A tyrosine on a strand of phosphoribosylglycinamide formyltransferase from Spirochaetota marked the site for this minibinder. Beside it ran a helix bearing both hydrophobic and polar side chains.

The target's sequence was: MPRIVVLVSGNGTNLQYLIDKVKSHELNVNISAVISDRECFALKRAEKEGIQSFCLNRKGKDFSKNLLSLLNKYADYIVCAGFLSIIDPPIIQKFKFRIINLHPALLPAFGGKGMFGNKVHRAVLDYGCKITGCTVHFVTDDIDGGPIILQYAIPVLDNDDEQSLAQRLSLFEHNILFESVKLLCENRLKVEGKKVNILHA

The binder, 73 residues long, began as: DLEKKIDEVIASSLFKDYAKMEGTSPGKYVKEQMKKGKSEETAIREYLRTDDGKKDLQLILLFILQKKMIFGN

The two are predicted to dock like this:
């Protein structure tokens, strides 16, 4: 059974969705560890389910070294689910095409440095976008620029704020991350340049 | 017809997933109705017939269609 490590920084609602899909046998993976870069509620979700958890100090000088050590021990694949720290190139090279991330926008729009959480939704609203969405992609050295696995679009409504937009997007974010983890662990993703082809089961 | 669309969304389990997520309007509705003795499915079907529920139904049906196109049905 493939082992996934889930990287988190916050409330962990995407982690919870994956846990629930494992418990329902809709996702056949071992969530071998949950690793955070700071104290966060997602760690409590892992502990409640008896999943090994680690809290690393994102400000510590050995942060990347400690992260790599844990990933070597626990991960076949790595899932960034609200993880706000940058993953250093040695880790990316070691786990090439084995690290995926969910971003709450239609990449390549509204990606890059400083674009996370509600800042993304605020930028979408301030620009006047009529459509937004979410993207799951491979993590490479190009921040938010790796090959795209799945995307889904939703409307932006006239009276949306950050909360209503995030809430409308939330189910679809959870689901495309789950589907992407499933595809990744079933060996159904073939990367050809910037394209990711989904292989039939 | 509306009931066929509701059947499709319920069969996908997507709305049940959505109703379990914290802070959602359908989640609040379903919990309240179950306290009153209704089954989870009955509460879900009632919500999906409301004006707000129909908006959720439309978004989820569109998502189901897009997944079928991506995965080849």
């Amino acid at each position: 059974m493939p082992r996934i490590v889930v990287l988190v920084s916050g409330n962990g609602t995407n982690l919870q969705y994956l846990i629930d899909k494992v418990k329902s046998h809709e996702l056949n993976v071992n969530i071998s560890a949950v690793i955070s870069d700071r104290e966060c509620f997602a760690l409590k979700r892992a502990e409640k389910e008896g999943i090994q958890s680690f809290c690393l100090n994102r400000k510590g000088k050995d942060f990347s070294k400690n992260l790599l050590s844990l990933l070597n021990k626990y991960a076949d694949y790595i899932v960034c689910a609200g993880f706000l720290s940058i993953i250093d190139p040695p880790i990316i090279q070691k786990f090439k095409f084995r690290i995926i991330n969910l971003h709450p926008a239609l990449l390549p729009a509204f990606g890059g440095k400083g674009m996370f959480g509600n800042k993304v939704h605020r930028a979408v609203l301030d620009y006047g976008c009529k459509i937004t969405g979410c993207t799951v992609h491979f993590v490479t050295d190009d921040i938010d620029g790796g090959p795209i696995i799945l995307q889904y679009a939703i409307p932006v409504l006239d009276n949306d704020d950050e909360q209503s937009l995030a809430q409308r997007l939330s189910l679809f974010e959870h689901n495309i991350l789950f589907e992407s983890v499933k595809l990744l662990c079933e060996n159904r993703l073939k990367v050809e340049g910037k394209k990711v082809n989904i292989l039939h089961a | 017809d509306l009931e066929k669309k509701i059947d499709e969304v319920i069969a996908s389990s997507l709305f049940k997933d959505y109703a379990k997520m914290e802070g959602t309007s359908p989640g609040k509705y379903v919990k309240e109705q179950m306290k009153k003795g209704k089954s989870e499915e009955t509460a879900i079907r009632e919500y999906l017939r409301t004006d707000d529920g129909k908006k959720d139904l439309q978004l989820i049906l569109l998502f189901i269609l897009q997944k079928k196109m991506i995965f080849g049905n």

Its fifth helix lay against the target's Tyr152, Leu171 and Phe172, while its second helix reached the target's Tyr17 and Lys21. Every structure and binding effect described here was computed, and none was measured. Each candidate was built on the current lead, the best design up to that point, and compared with it.

The first candidate changed binder phenylalanine 63 to leucine. In the fifth helix, the ring had rested against the target's Tyr152, Phe172, Asn175 and Ile176. This replacement was expected to enhance affinity, and it became the current lead. Leucine gave up Ile176 and a backbone hydrogen bond to Tyr152 but reached Leu171, while binder Gln66 gained a hydrogen bond to the backbone of target Ala153. A smaller aliphatic side chain may have let the helix settle more comfortably.

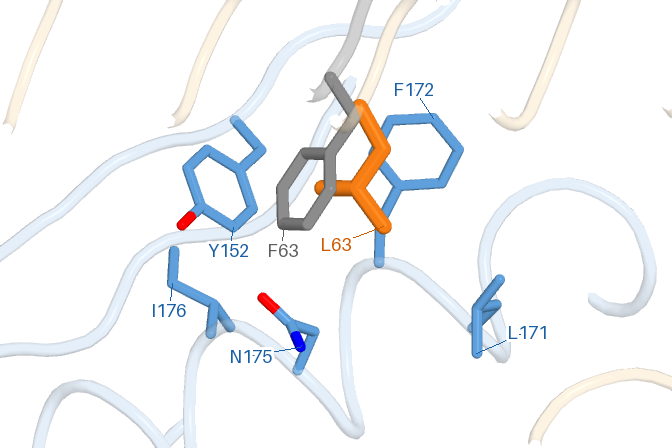
Phenylalanine 63 (gray) to leucine (orange), with target Tyr152, Leu171, Phe172, Asn175 and Ile176 in blue. Throughout, dashed lines are the polar contacts of just the one model drawn; only those that persist from model to model count as bonds in the text.

Next came glutamate 22 to arginine, in a binder loop where the acid formed a salt bridge with target Arg45. The score hardly moved, and glutamate stayed. Arginine found no lasting partner, suggesting that the bridge contributed little, as is common for ion pairs exposed to water.

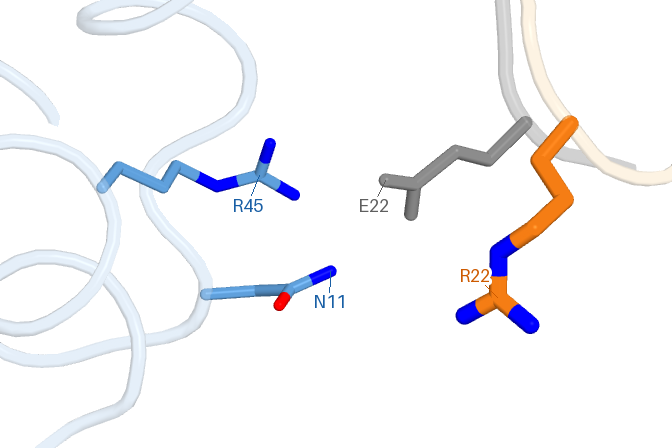
Glutamate 22 to arginine, with target Asn11 and Arg45.

In the binder's second helix, aspartate 17 to proline altered a residue that lay against target Tyr17, hydrogen-bonded to it and paired with target Lys21. The candidate was inferior by the score and was dropped. Proline still touched Tyr17 but could make neither polar interaction, and its ring may also have strained the helix.

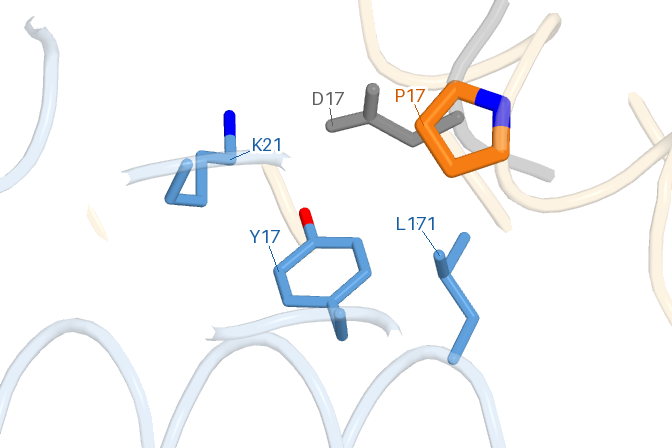
Aspartate 17 to proline, with target Tyr17, Lys21 and Leu171.

Another candidate combined tyrosine 18 to leucine with isoleucine 44 to methionine. The second-helix tyrosine had leaned on target Leu171, while the fourth-helix isoleucine had no stable target contact. Predicted affinity rose, making this the current lead. Leu18 only grazed Leu171, and Met44 stayed out of the interface, so contacts did not explain the gain, and neither replacement could be credited alone.

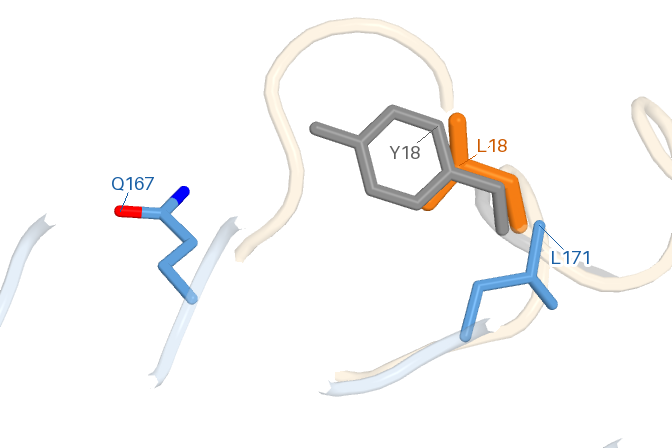
Tyrosine 18 to leucine, with target Gln167 and Leu171.

Phenylalanine 15 to methionine was then paired with serine 25 to proline, in the binder's second and third helices. Neither original residue had consistently touched the target. The pair was far inferior by the score and was discarded. Pro25 brushed target Gln167, and the fifth helix traded contacts, with binder Ile60 taking over target Leu171 and Phe172 contacts lost by binder Leu63 and Leu62. A disturbance of the binder's own fold was one possible cause.

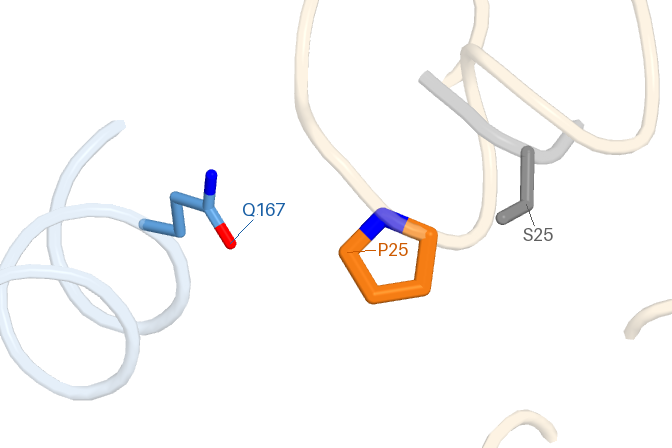
Serine 25 to proline, with target Gln167.

The following candidate carried phenylalanine 15 to methionine alone, again outside the interface. It was expected to reduce affinity and was not kept. Methionine found no regular target partner, yet the fifth helix traded contacts in much the same way, hinting that the ring supported the binder internally. The larger loss with the pair suggested that Pro25 had added harm.

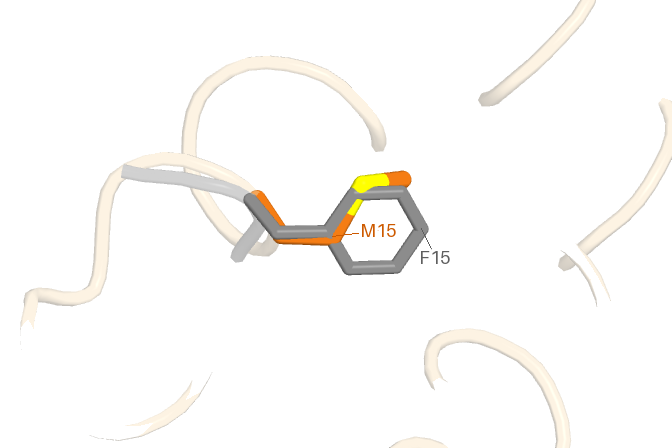
Phenylalanine 15 to methionine, with no target residue near enough to show.

Isoleucine 70 to threonine came near the end of the fifth helix, where the side chain covered target Leu150 and Tyr152. It scored below the current lead and was set aside. Threonine merely skimmed those residues and target Ile198, probably being too short and polar for this hydrophobic strand surface.

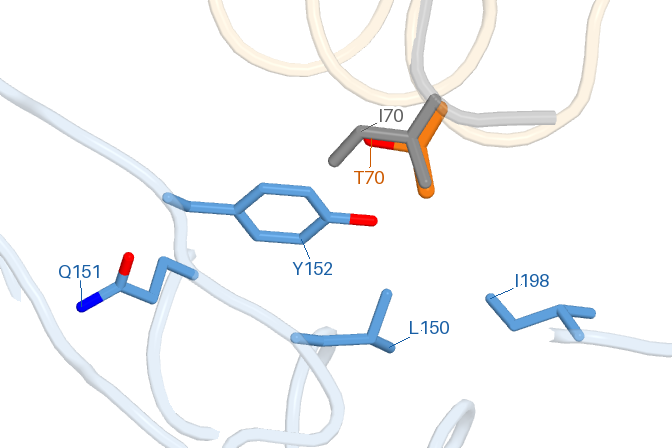
Isoleucine 70 to threonine, with target Leu150, Gln151, Tyr152 and Ile198.

Leucine 63 to methionine revisited the binder position among target Tyr152, Leu171, Phe172 and Asn175. Expected affinity was essentially unchanged, so leucine remained. Methionine kept all those neighbors except Tyr152, consistent with a spot that accepted either medium-sized, nonaromatic hydrophobic side chain.

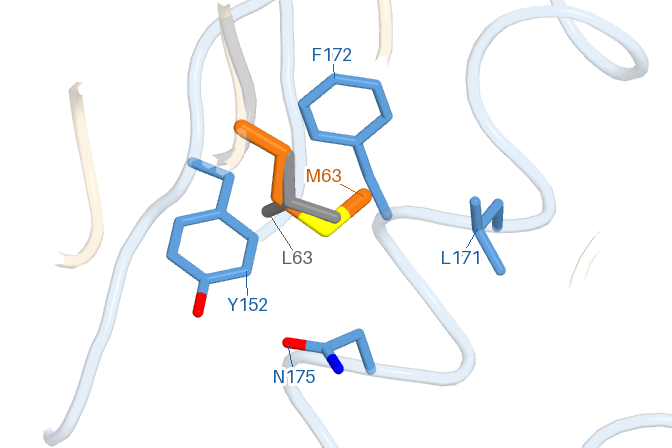
Leucine 63 to methionine, with target Tyr152, Leu171, Phe172 and Asn175.

Leucine 63 to valine, at the same spot, came with lysine 67 to leucine, one turn along. The lysine had touched target Tyr152, hydrogen-bonded to Asn175 and formed a salt bridge with Glu179. Together they were expected to reduce affinity sharply, and the current lead stood. Valine no longer reached Leu171 or Asn175, and binder Leu67 kept only Tyr152. Shorter reach, lost polar interactions or both could have been responsible.

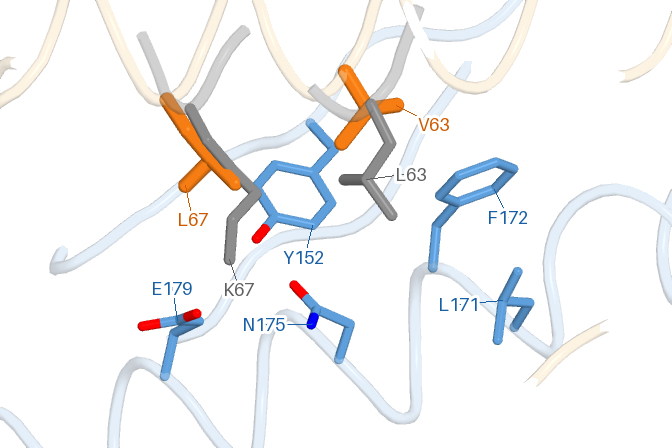
Leucine 63 to valine and lysine 67 to leucine, with target Tyr152, Leu171, Phe172, Asn175 and Glu179.

Leucine 65 to alanine involved a fifth-helix residue with no persistent target contact. The candidate scored about level and was not adopted. Alanine also stayed clear of the target, so bulk here apparently mattered little.

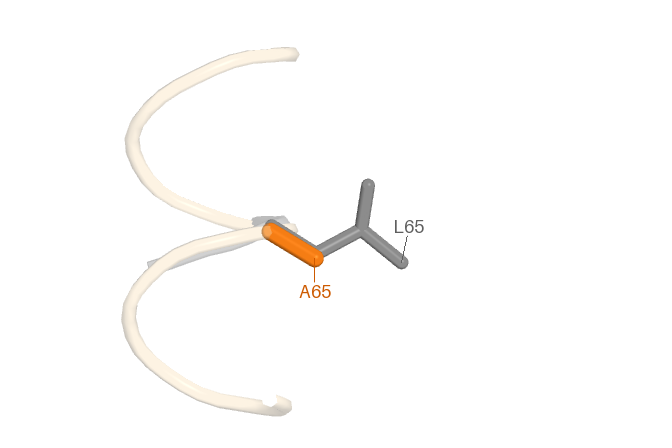
Leucine 65 to alanine, with no target residue near enough to show.

Then came lysine 67 to tyrosine with phenylalanine 71 to tryptophan. The lysine had linked target Asn175 and Glu179, while the phenylalanine, also in the fifth helix, sat against target Leu150 and Leu183. This candidate was greatly inferior by the score and went no further. Binder Tyr67 kept a hydrogen bond to Asn175 but not the salt bridge, Trp71 traded Leu150 for Glu179, and the binder shifted on the target. The bulkier rings may have fitted poorly, or the charge may have been missed.

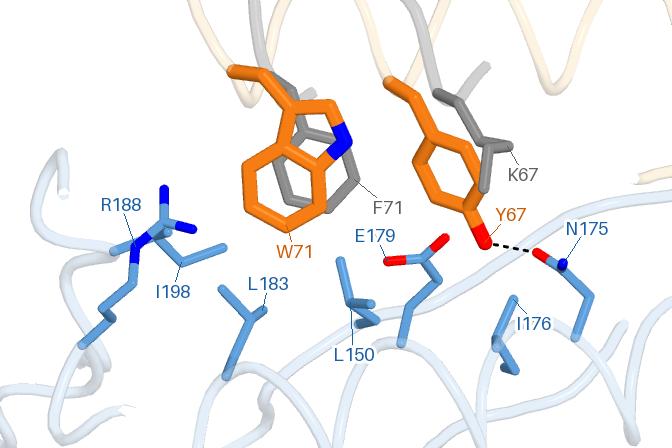
Lysine 67 to tyrosine and phenylalanine 71 to tryptophan, with target Leu150, Asn175, Glu179 and Leu183.

Serine 13 to glycine was tried with glycine 27 to arginine. The loop serine had lightly touched target Glu26, and the third-helix glycine had no settled target partner. The combination was superior by the score and became the current lead. Neither new residue engaged the target steadily, and binder Leu63 lost contact with target Asn175. The interface offered no explanation, and the two contributions could not be separated.

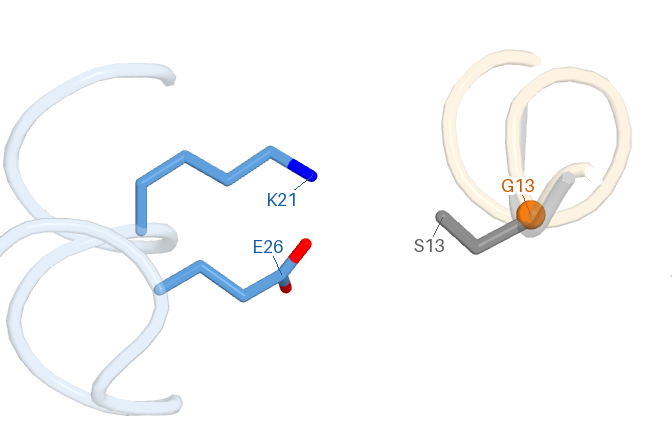
Serine 13 to glycine, with target Lys21 and Glu26.

Back in the fifth helix, glutamine 66 to tyrosine accompanied phenylalanine 71 to leucine. Glutamine had lain against target Tyr152 and Ala153, hydrogen-bonding to the latter's backbone, while phenylalanine met target Leu150, Glu179 and Leu183. Predicted affinity fell, and neither was retained. Binder Tyr66 bonded to the backbone of target Gln151 instead, and Leu71 exchanged Leu150 for Ile198 while its backbone bonded to target Arg188 and His200. These new interactions apparently did not offset the losses, which included packing by binder Leu62 and Leu63.

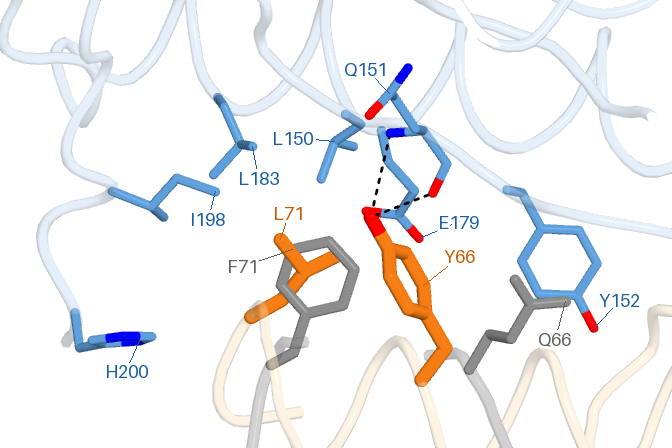
Glutamine 66 to tyrosine and phenylalanine 71 to leucine, with target Leu150, Gln151, Tyr152, Leu183 and Ile198.

Leucine 62 to tyrosine changed a fifth-helix neighbor of target Phe172. The score was much the same, so leucine stayed. Tyrosine kept Phe172 and added target Ala153 and Pro155, suggesting room for a ring but little reward for the extra contact.

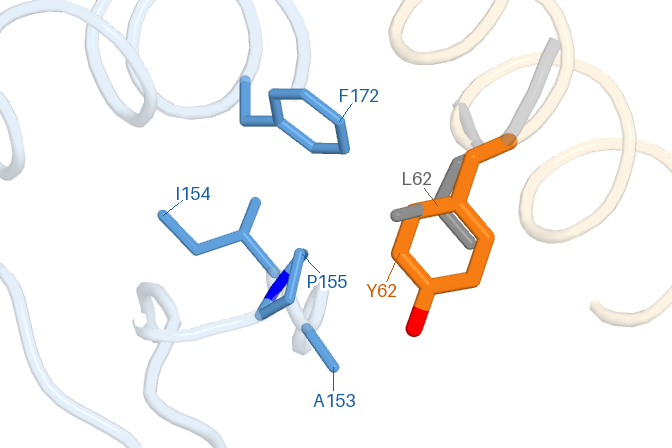
Leucine 62 to tyrosine, with target Ala153, Ile154, Pro155 and Phe172.

Binder aspartate 17 to tyrosine was combined with glutamine 66 to isoleucine. The aspartate had engaged target Tyr17 and Lys21, and the glutamine target Tyr152 and Ala153. The pair was expected to reduce affinity greatly and was rejected. The new tyrosine simply rested on the target's Tyr17, and the isoleucine on its Tyr152. Losing the hydrogen bonds and salt bridge was the likely cost, though each replacement's share was unknown.

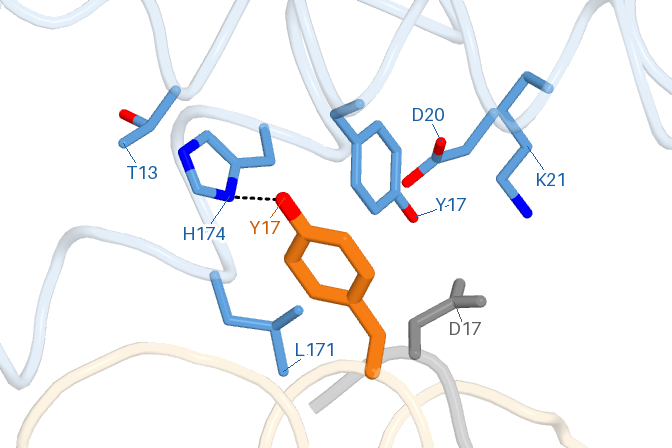
Binder aspartate 17 to tyrosine, with target Tyr17, Asp20, Lys21 and His174.

The best design overall thus carried phenylalanine 63 to leucine, tyrosine 18 to leucine, isoleucine 44 to methionine, serine 13 to glycine and glycine 27 to arginine. It was far superior to the start by the score, with a confidently predicted interface.

Its sequence was: DLEKKIDEVIASGLFKDLAKMEGTSPRKYVKEQMKKGKSEETAMREYLRTDDGKKDLQLILLLILQKKMIFGN

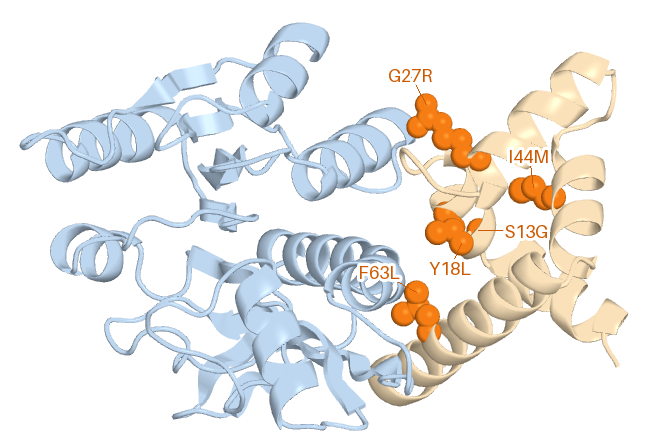
The final complex, with the target pale blue, the binder pale orange and the replaced side chains as orange spheres.

What, then, did this target want? The predictions favored a hydrophobic helix face, with binder Leu59, Ile60, Leu62 and Leu63 covering target Leu171 and Phe172, and binder Ile70 and Phe71 covering target Leu150, Tyr152 and Leu183. Position 63 did best with leucine or methionine. Around that face, they favored keeping the binder's polar partners: Asp17 for target Tyr17 and Lys21, Gln66 for the backbone of target Ala153, and Lys67 for target Asn175 and Glu179. Binder positions 22, 62 and 65 tolerated the replacements tried. The predictions argued against proline at 17, threonine at 70, methionine in place of Phe15 outside the interface, and combinations that traded those polar partners for hydrophobic or aromatic side chains.